# Reading a Nanobody Interface on an Hsp20/Alpha-Crystallin Protein

## The starting design and how it sits

The target is an Hsp20/alpha-crystallin family protein from Rhodobacterales, and the sequence used may be one domain of it. This family is best known for small heat-shock proteins, chaperones that help keep other proteins from aggregating. The binder is a nanobody, a single antibody domain that meets its target mainly through three loops, CDR1, CDR2 and CDR3. Both chains are numbered sequentially from their first residue, so the nanobody numbers do not follow an antibody numbering scheme.

Target sequence: MKDEAELCRDWVEIHEESGGDVMVFRPSSDILPPSRRVRRRLELASSGAATGKAAGPNDAPVAESAGSWSREGRTLHVALPGWSGDYDISELTDDRLVLKKR

Starting binder sequence: EVQLVESGGGLVQPGGSLRLSCAASGRTSSLHMMAWFRQAPGQEREFVAGIMWFGGNTLYADSVRGRFTNSRDNSKNTLYLQMNSLRAEDTAVYYCAAAKKPVILDNIKSSDFAYWGQGTLVTVSS

This is the structural model for those sequences.
Amino acid sequence: MKDEAELCRDWVEIHEESGGDVMVFRPSSDILPPSRRVRRRLELASSGAATGKAAGPNDAPVAESAGSWSREGRTLHVALPGWSGDYDISELTDDRLVLKKR
Amino acid sequence: EVQLVESGGGLVQPGGSLRLSCAASGRTSSLHMMAWFRQAPGQEREFVAGIMWFGGNTLYADSVRGRFTNSRDNSKNTLYLQMNSLRAEDTAVYYCAAAKKPVILDNIKSSDFAYWGQGTLVTVSS
């Protein structure tokens, strides 16, 4: 019922818990497990805008990109370089987002 | 399922102004983004201005930034393009377009949009 506010956050991928088509995220405000690599981030704004950060070629500095997103029920549609696709929202809570890529 | 009808094109002198309108009808509650594209003779359609339909964020091509203003009237499902300080290179057929799916904002392309109006001609000439 209050899912939209929880979805519209700066999400940090927890690659340790991700696998296959499943990606696990926590809010950027959380205390996160140590990682040797910069974690990927996916920011979803209430305006429908999306911002992503991904490692550049050969571990070059993280590039930012601009795109957009929408939701139909439990399906998330994303158009953003490195993130584009349709996803099932498997879990959404105040501290956790789990997406499964279709 | 979404119909788009443009109006407001015409002949105008350099430095003049025009206001284009695009009336949207049908299943407009599912729209994600609306945009204006233009096509000059011998050229491909190019993005001019866009608006995130429910969020209201506006986007502009560099060639029109500061001169054109995109806006909408929620009560009428109408998108407007206010064109000021018009130049000869603005001469084109202007198309209203709509997308139901998200669009990559770093590189907005005509292929991102499924619904199109018939176009309205803008001629900027002395």
């Amino acid at each position: 019922m209050k899912d939209e506010a929880e979805l519209c956050r700066d999400w940090v991928e927890i690659h340790e818990e991700s696998g296959g088509d499943v990606m696990v995220f926590r809010p950027s405000s959380d205390i996160l497990p140590p990682s040797r690599r910069v974690r990927r981030r996916l920011e979803l704004a209430s305006s429908g805008a999306a911002t992503g950060k991904a490692a550049g070629p050969n571990d070059a500095p993280v590039a930012e990109s601009a795109g957009s997103w929408s939701r139909e029920g439990r399906t998330l549609h994303v158009a953003l370089p490195g993130w584009s696709g349709d996803y099932d929202i498997s879990e959404l809570t105040d501290d956790r987002l789990v997406l499964k890529k279709r | 399922e979404v119909q788009l009808v443009e109006s407001g094109g015409g002949l105008v002198q350099p430095g003049g102004s025009l206001r284009l309108s695009c009336a949207a009808s049908g299943r407009t509650s599912s729209l994600h983004m609306m945009a204006w594209f233009r096509q000059a003779p011998g050229q491909e359609r190019e993005f001019v201005a866009g608006i995130m339909w429910f969020g209201g964020n506006t986007l502009y091509a560099d060639s029109v930034r500061g001169r054109f203003t995109n806006s909408r009237d929620n009560s009428k499902n109408t998108l407007y393009l206010q064109m000021n300080s018009l130049r000869a290179e603005d001469t084109a057929v202007y198309y209203c377009a709509a997308a139901k799916k998200p669009v990559i904002l770093d590189n907005i392309k005509s292929s991102d949009f499924a619904y199109w109006g018939q176009g309205t001609l803008v001629t900027v000439s002395s």

All the structures here are models, and each verdict rests on predicted interface scores, not on measured affinities.

The nanobody sits on neighboring strands of the target and the loops beside them. CDR3 does most of the work. The binder's Pro102 packs against the target's Ser68, Trp69, Ser70, His77 and Ala79, while Ile104 covers the target's Ala79, Leu80 and Pro81. Between them, Val103 pairs backbone to backbone with the target's Ser68, and Leu105 does the same with the target's Ala66 while its side chain packs on Ala66 and Gly67. The binder's Asp106 packs on the target's Ser65 and Ala66 and hydrogen-bonds to Ala66. CDR1 contributes His32, which hydrogen-bonds to the target's Ser68 and packs on Ser68 and Trp69. CDR2 is lightly engaged: Met52 rests on the target's Gly48, and Asn57 hydrogen-bonds to the target's Ser47.

In each round, a mutation is made on the current lead and compared with it.

## CDR2 position 57 and CDR3 position 104

Round 1 makes the mutation Asn57→Tyr in CDR2. The modelled interface improves, and the mutant becomes the current lead. Asparagine's one contact is a hydrogen bond to the target's Ser47. Tyrosine gives that up and packs on both Ser47 and Ala49 of the target. Nearby, the binder's Met52 also picks up contacts with the target's Ser47 and Ser68, while Pro102 lets go of Ser70. A likely reason for the gain is size: the large aromatic side chain covers more of the target than asparagine can.

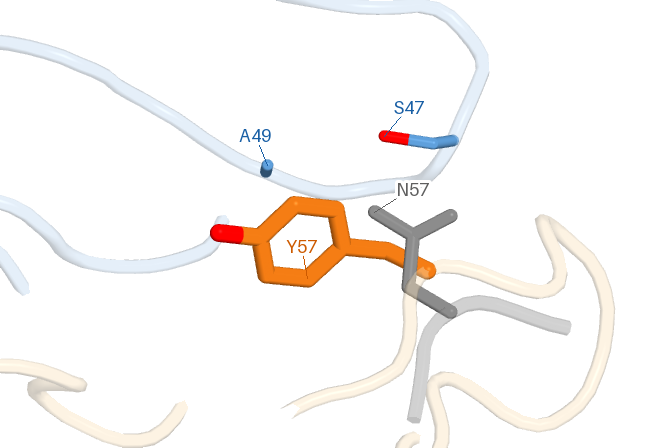
Close-up of Asn57→Tyr with the target's Ser47 and Ala49; the old side chain is gray, the new one orange and the target's residues blue. Only one of the repeated predictions is pictured each time, with dashes for its possible hydrogen bonds; the description keeps to bonds found in a majority of the models.

Round 2 turns to the far end of the site with Ile104→Arg in CDR3. Predicted affinity is lower, so the current lead stays. Isoleucine packs on the target's Ala79, Leu80 and Pro81; arginine keeps Ala79 and Pro81 but loses Leu80. The binder's Asp106 also loses its packing on Ser65 and one of its hydrogen bonds to the backbone of Ala66. The probable problem is charge, since arginine brings a positive group to a largely greasy patch that offers it no partner.

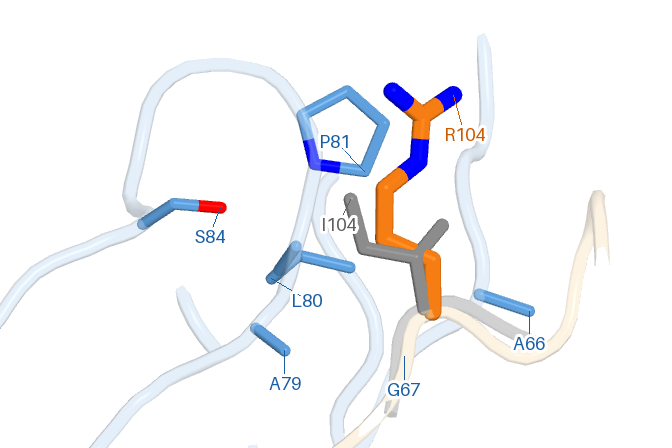
Close-up of Ile104→Arg with the target's Ala66, Gly67, Ala79, Leu80, Pro81 and Ser84.

## CDR1 position 32 and CDR3 position 104

Round 3 tests His32→Phe in CDR1. The mutation is computed to be favorable, and it is carried forward on top of Tyr57. Histidine holds the target's Ser68 with a hydrogen bond and packs on Ser68 and Trp69. Phenylalanine drops the hydrogen bond but packs on Ser68, Trp69 and Ser70. The binder's Pro102 regains Ser70 and loses Ala79, and Met52 loses its contacts with Ser47 and Ser68. The improvement probably reflects a less polar aromatic ring suiting the target's Trp69, enough to outweigh the lost hydrogen bond.

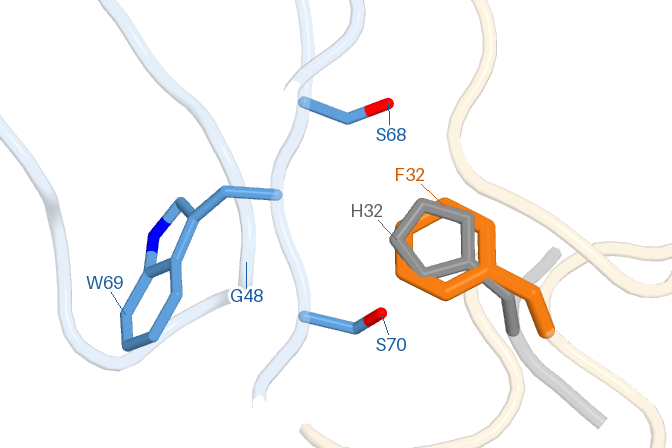
Close-up of His32→Phe with the target's Gly48, Ser68, Trp69 and Ser70.

Round 4 returns to the greasy patch with a gentler swap, Ile104→Leu. The modelled interface deteriorates here too, and the lead is unchanged. Leucine is as hydrophobic as isoleucine is, for practical purposes, and packs on the same three target residues, Ala79, Leu80 and Pro81. The only listed loss is elsewhere, where the binder's Tyr57 no longer reaches the target's Ala49. These contacts do not really explain the result. The two side chains differ in where they branch, so shape may matter here, but that is a guess.

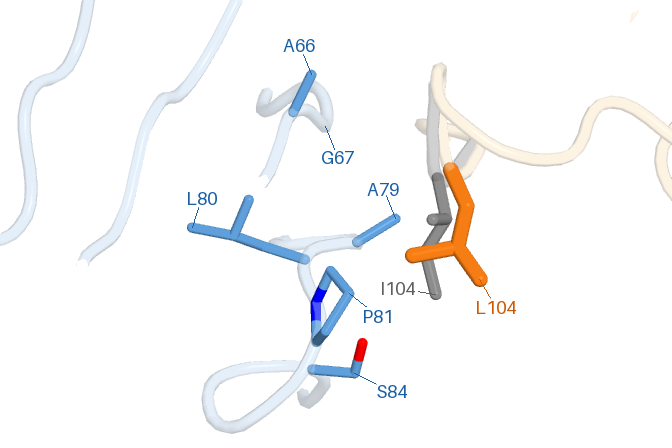
Close-up of Ile104→Leu with the target's Ala66, Gly67, Ala79, Leu80, Pro81 and Ser84.

## CDR2 positions 54 and 55, and CDR3 position 101

In round 5 the mutation is Gly55→Ser, in CDR2. Predicted affinity is higher, and the serine joins Tyr57 and Phe32 in the current lead. Glycine has no side chain and makes no steady contact with the target. Serine packs on the target's Ser47 and hydrogen-bonds to its backbone. The binder's Leu105 also gains a contact with the target's Ser68. A small polar side chain seems well matched to this spot, adding a hydrogen bond without much bulk.

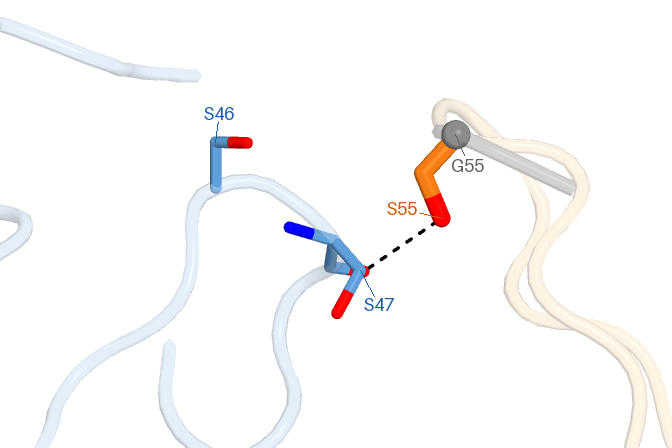
Close-up of Gly55→Ser with the target's Ser46 and Ser47.

Round 6 exchanges one positive residue for another, Lys101→Arg in CDR3. The prediction barely moves, and the lead is kept. Lysine has no steady contact with the target, whereas arginine forms a salt bridge with the target's Asp86. A new salt bridge might be expected to help. One plausible reason it does not is that lysine already carries the same charge near that aspartate.

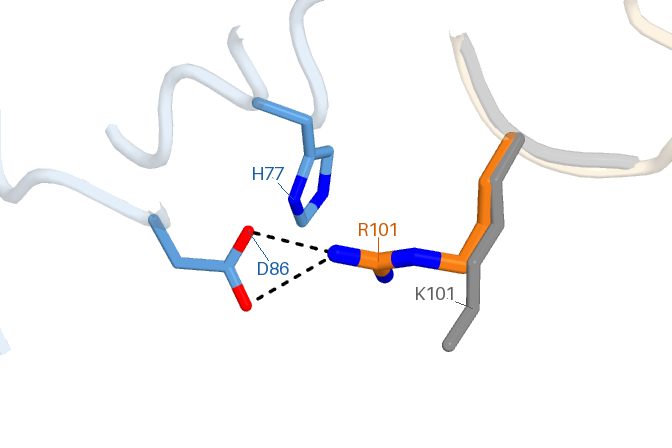
Close-up of Lys101→Arg with the target's His77 and Asp86.

Round 7 replaces an aromatic residue with a polar one, Phe54→Asn in CDR2. The outcome is about level with the current lead, which stays in place. Neither phenylalanine nor asparagine makes a steady contact with the target. That fits the result: a side chain that does not engage the target has little to lose there.

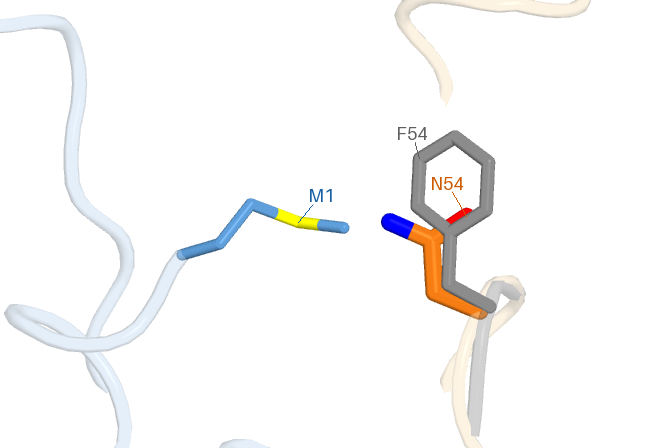
Close-up of Phe54→Asn with the target's Met1.

## CDR3 position 105 and CDR2 positions 52 and 57

Round 8 moves to the middle of the CDR3 contact with Leu105→Gln. The modelled interface deteriorates sharply, and the lead stands. Leucine packs on the target's Ala66, Gly67 and Ser68. Glutamine keeps the backbone pairing with Ala66 and even adds a hydrogen bond to the backbone of Gly67, but it loses Ser68. Contacts also disappear at the binder's Phe32, Met52 and Asp106. The likely cost is polarity, with glutamine replacing a greasy side chain that packs closely on the target.

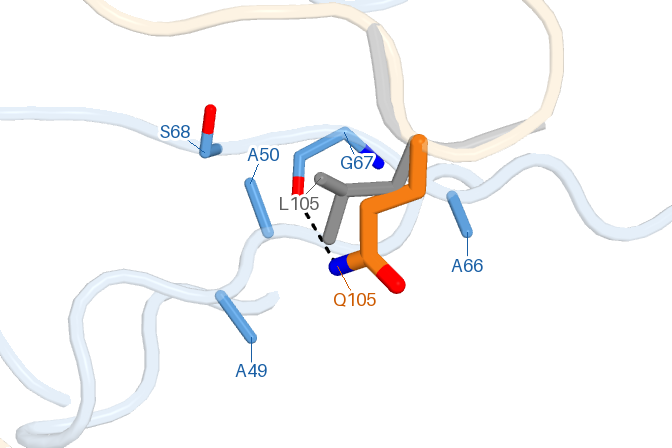
Close-up of Leu105→Gln with the target's Ala49, Ala50, Ala66, Gly67 and Ser68.

Round 9 revisits CDR2 with Tyr57→Ile. This is computed to be strongly unfavorable, and tyrosine remains in the lead. Tyrosine packs on the target's Ser47 and Ala49, while isoleucine reaches only Ser47. The binder's Asp106 loses its packing on Ser65 as well. Isoleucine is hydrophobic but smaller and not aromatic, so it probably cannot replace the cover that tyrosine provides.

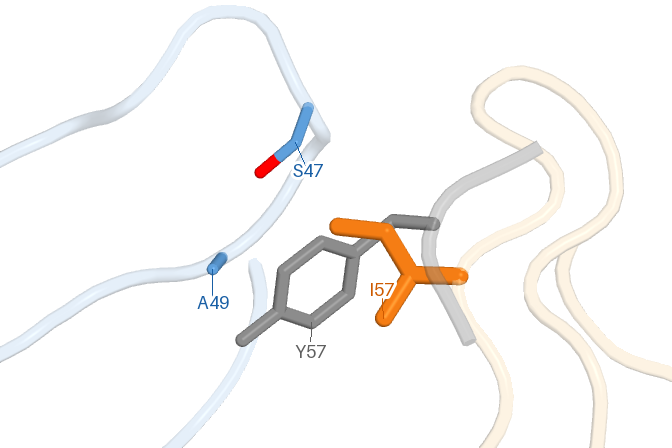
Close-up of Tyr57→Ile with the target's Ser47 and Ala49.

Round 10 makes Met52→Phe, also in CDR2. There is no clear change in predicted affinity, and the lead keeps its methionine. Methionine packs on the target's Gly48 and Ala49. Phenylalanine holds both and adds Ser47 and Ser68, though the binder's Leu105 loses its own contact with Ser68. Both side chains are large and hydrophobic, which may be why the model treats them as near equals.

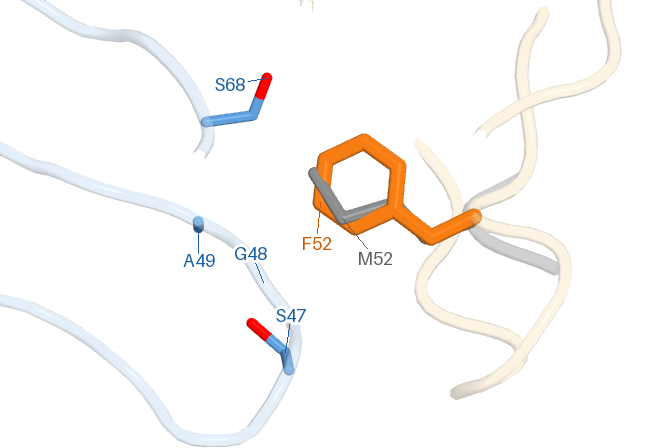
Close-up of Met52→Phe with the target's Ser47, Gly48, Ala49 and Ser68.

Round 11 goes back to CDR3 with a much larger hydrophobic residue, Leu105→Trp. Predicted affinity is far lower, and the mutation is set aside. Tryptophan keeps every contact leucine makes, including the backbone pairing with the target's Ala66, and adds packing on Ala49. Yet the binder's Met52 and Tyr57 both lose that same Ala49. The side chain is probably too big for its place, claiming surface that CDR2 already uses.

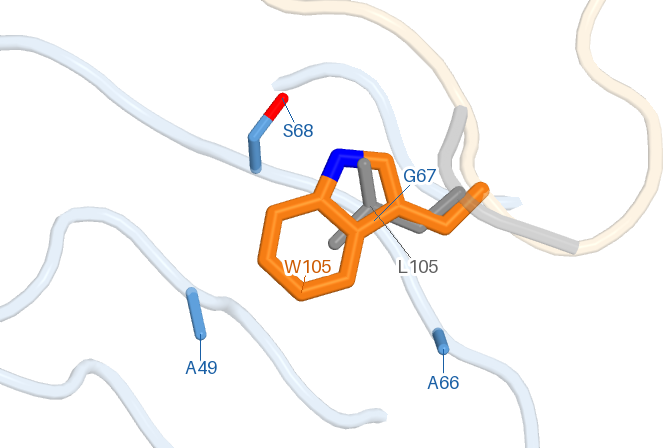
Close-up of Leu105→Trp with the target's Ala49, Ala66, Gly67 and Ser68.

## CDR3 position 102 and CDR2 position 57

Round 12 makes Pro102→Asn in CDR3. The modelled interface is much worse, and proline stays. Proline packs on the target's Ser68, Trp69, Ser70 and His77. Asparagine still packs on Ser68, Trp69 and His77, and it gains hydrogen bonds to Ser70 and to the backbone of Trp69. The binder's Phe32, however, loses its contact with Trp69. The new hydrogen bonds evidently do not compensate in the prediction, perhaps because a polar side chain suits the neighborhood of Trp69 less well than a greasy one.

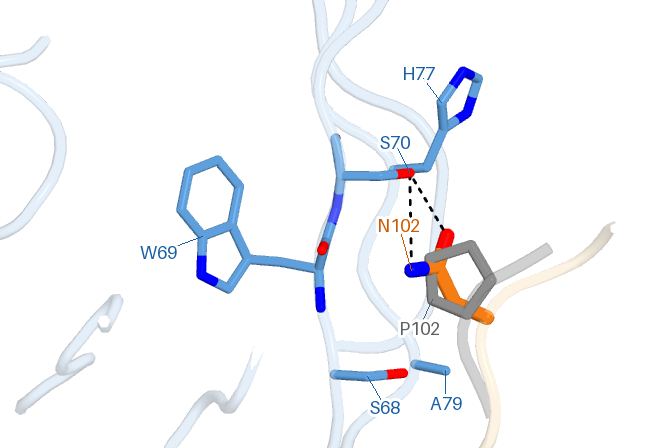
Close-up of Pro102→Asn with the target's Ser68, Trp69, Ser70, His77 and Ala79.

Round 13 tries a small polar residue in CDR2, Tyr57→Thr. It is computed to be unfavorable, and the lead does not change. Where tyrosine packs on the target's Ser47 and Ala49, threonine only grazes Ser47. The binder's Phe32 also loses Trp69. Threonine is probably just too small to cover this surface. Its penalty is nevertheless milder than isoleucine's, and the contacts do not say why.

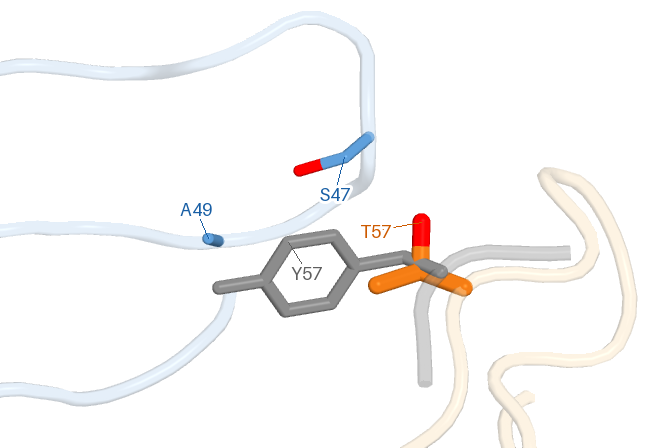
Close-up of Tyr57→Thr with the target's Ser47 and Ala49.

## CDR3 positions 103 to 106

Round 14 makes Val103→Asn. The modelled interface deteriorates, and valine is retained. Residue 103 meets the target's Ser68 through its backbone, and those hydrogen bonds are the same before and after. The losses lie with its neighbors: the binder's Phe32 lets go of Trp69, and Ile104 of Leu80. Swapping a hydrophobic side chain for a polar one may disturb the loop around it, but the contacts alone do not settle the matter.

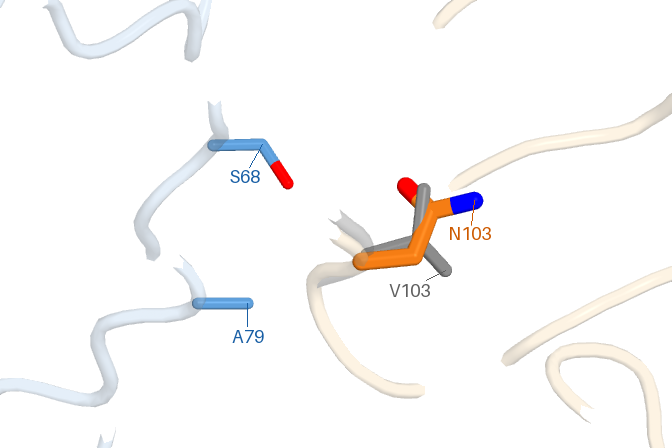
Close-up of Val103→Asn with the target's Ser68 and Ala79.

Round 15 makes Leu105→Pro. Predicted affinity falls steeply, and leucine is kept. Proline still packs on the target's Ala66 and Gly67, but the backbone pairing with Ala66 is gone, as is the one between the binder's Val103 and the target's Ser68. A salt bridge from the binder's Lys101 to the target's Asp86 appears without rescuing the design. Proline's ring restricts the backbone and limits its hydrogen bonding, which probably accounts for much of the damage.

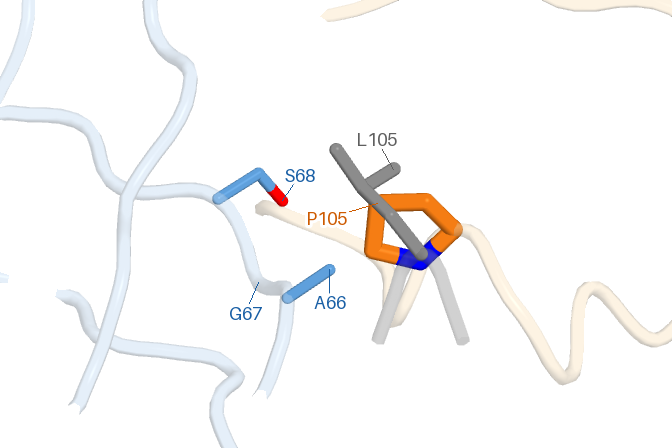
Close-up of Leu105→Pro with the target's Ala66, Gly67 and Ser68.

Round 16 places a negative charge at the same position, Leu105→Glu. This is computed to be highly unfavorable, and the lead holds. Leucine's backbone pairing and packing are well defined, but the model cannot place glutamate reliably, so its contacts are not worth reading. A charged group is a poor substitute for a greasy one here, which likely contributes.

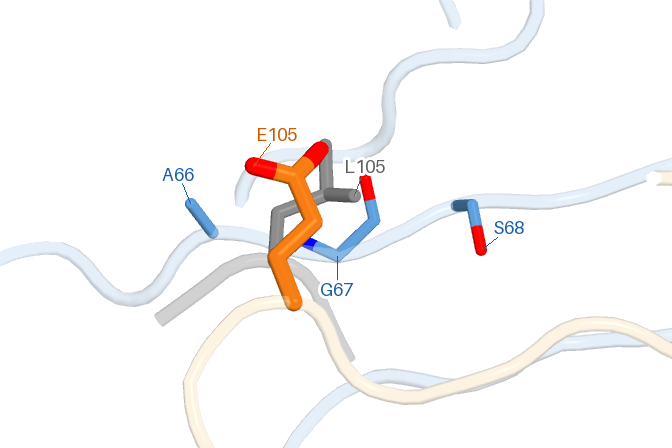
Close-up of Leu105→Glu with the target's Ala66, Gly67 and Ser68.

Round 17 tests the opposite charge, Leu105→Arg. Again the predicted interface is far worse, and the lead is unchanged. Arginine keeps the backbone pairing with the target's Ala66, packs on Ala49, Ala66 and Gly67, and hydrogen-bonds to the backbone of Gly67. It loses Ser68, while the binder's Phe32, Ile104 and Asp106 each lose a contact. As with glutamate, a charge in place of a hydrophobic side chain is the simplest explanation.

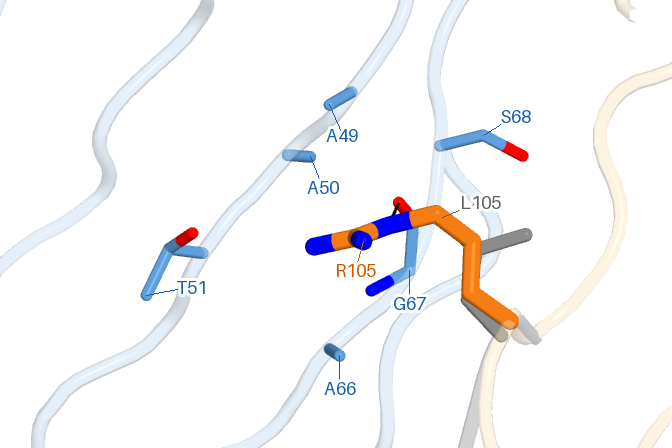
Close-up of Leu105→Arg with the target's Ala49, Ala50, Thr51, Ala66, Gly67 and Ser68.

Round 18 makes Asp106→Asn, a swap of nearly equal size that removes the negative charge. Predicted affinity is lower, and aspartate stays. Aspartate packs on the target's Ser65 and Ala66 and hydrogen-bonds to Ala66 through both its backbone and its side chain. Asparagine retains only a faint touch on Ala66, and the binder's Phe32 loses Trp69. Since size hardly changes, the missing charge is the likely cause.

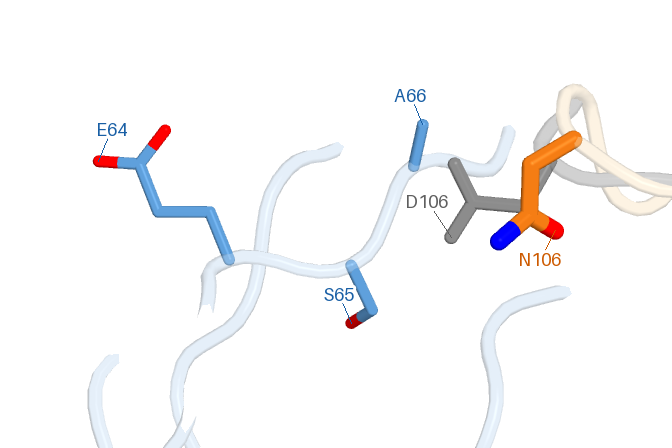
Close-up of Asp106→Asn with the target's Glu64, Ser65 and Ala66.

The best design overall is therefore the lead from round 5, which carries His32→Phe, Gly55→Ser and Asn57→Tyr. Its interface is predicted with confidence and is computed to be far better than the starting one.

Final binder sequence: EVQLVESGGGLVQPGGSLRLSCAASGRTSSLFMMAWFRQAPGQEREFVAGIMWFSGYTLYADSVRGRFTNSRDNSKNTLYLQMNSLRAEDTAVYYCAAAKKPVILDNIKSSDFAYWGQGTLVTVSS

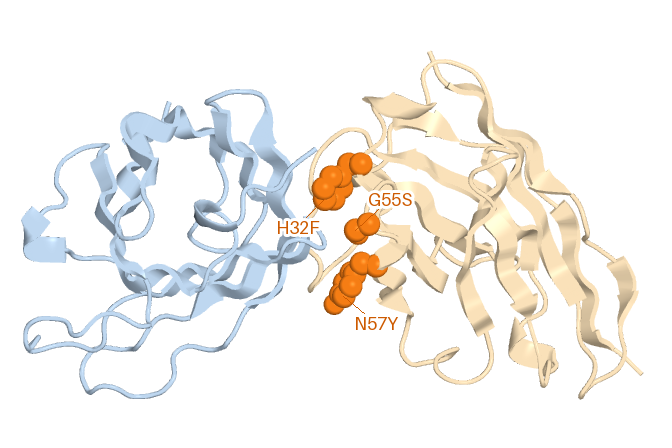
The whole final complex, with the target in pale blue, the binder in pale orange and the side chains that differ from the start as orange spheres.

## What this target wants from a binder

The predictions favor a greasy, closely fitted CDR3 supported by CDR1 and CDR2. Position 105 is the most demanding. It wants leucine over the target's Ala66, Gly67 and Ser68, and polar, charged, oversized and proline replacements all fare far worse. Position 102 favors proline over asparagine near Trp69. Position 104 favors isoleucine beside Ala79, Leu80 and Pro81, where arginine and even leucine score lower. Valine is preferred to asparagine at 103, and aspartate to asparagine at 106, next to Ser65 and Ala66.

Around this core, the predictions favor phenylalanine over histidine at 32, against Trp69, and serine over glycine at 55, beside Ser47. Position 57 calls for tyrosine over Ser47 and Ala49; asparagine, threonine and isoleucine all do less well. Positions 52, 54 and 101 look more forgiving, though each is tested with only one replacement.

The main thing to avoid is judging a mutation by the contacts it adds. Glutamine and arginine at 105 and asparagine at 102 all gain hydrogen bonds, and tryptophan at 105 gains packing, yet all four are predicted to be far worse. Phenylalanine at 32 gives up a hydrogen bond and is predicted to be better. On this target, the predictions reward a side chain whose size and polarity suit its surroundings and leave neighboring contacts intact.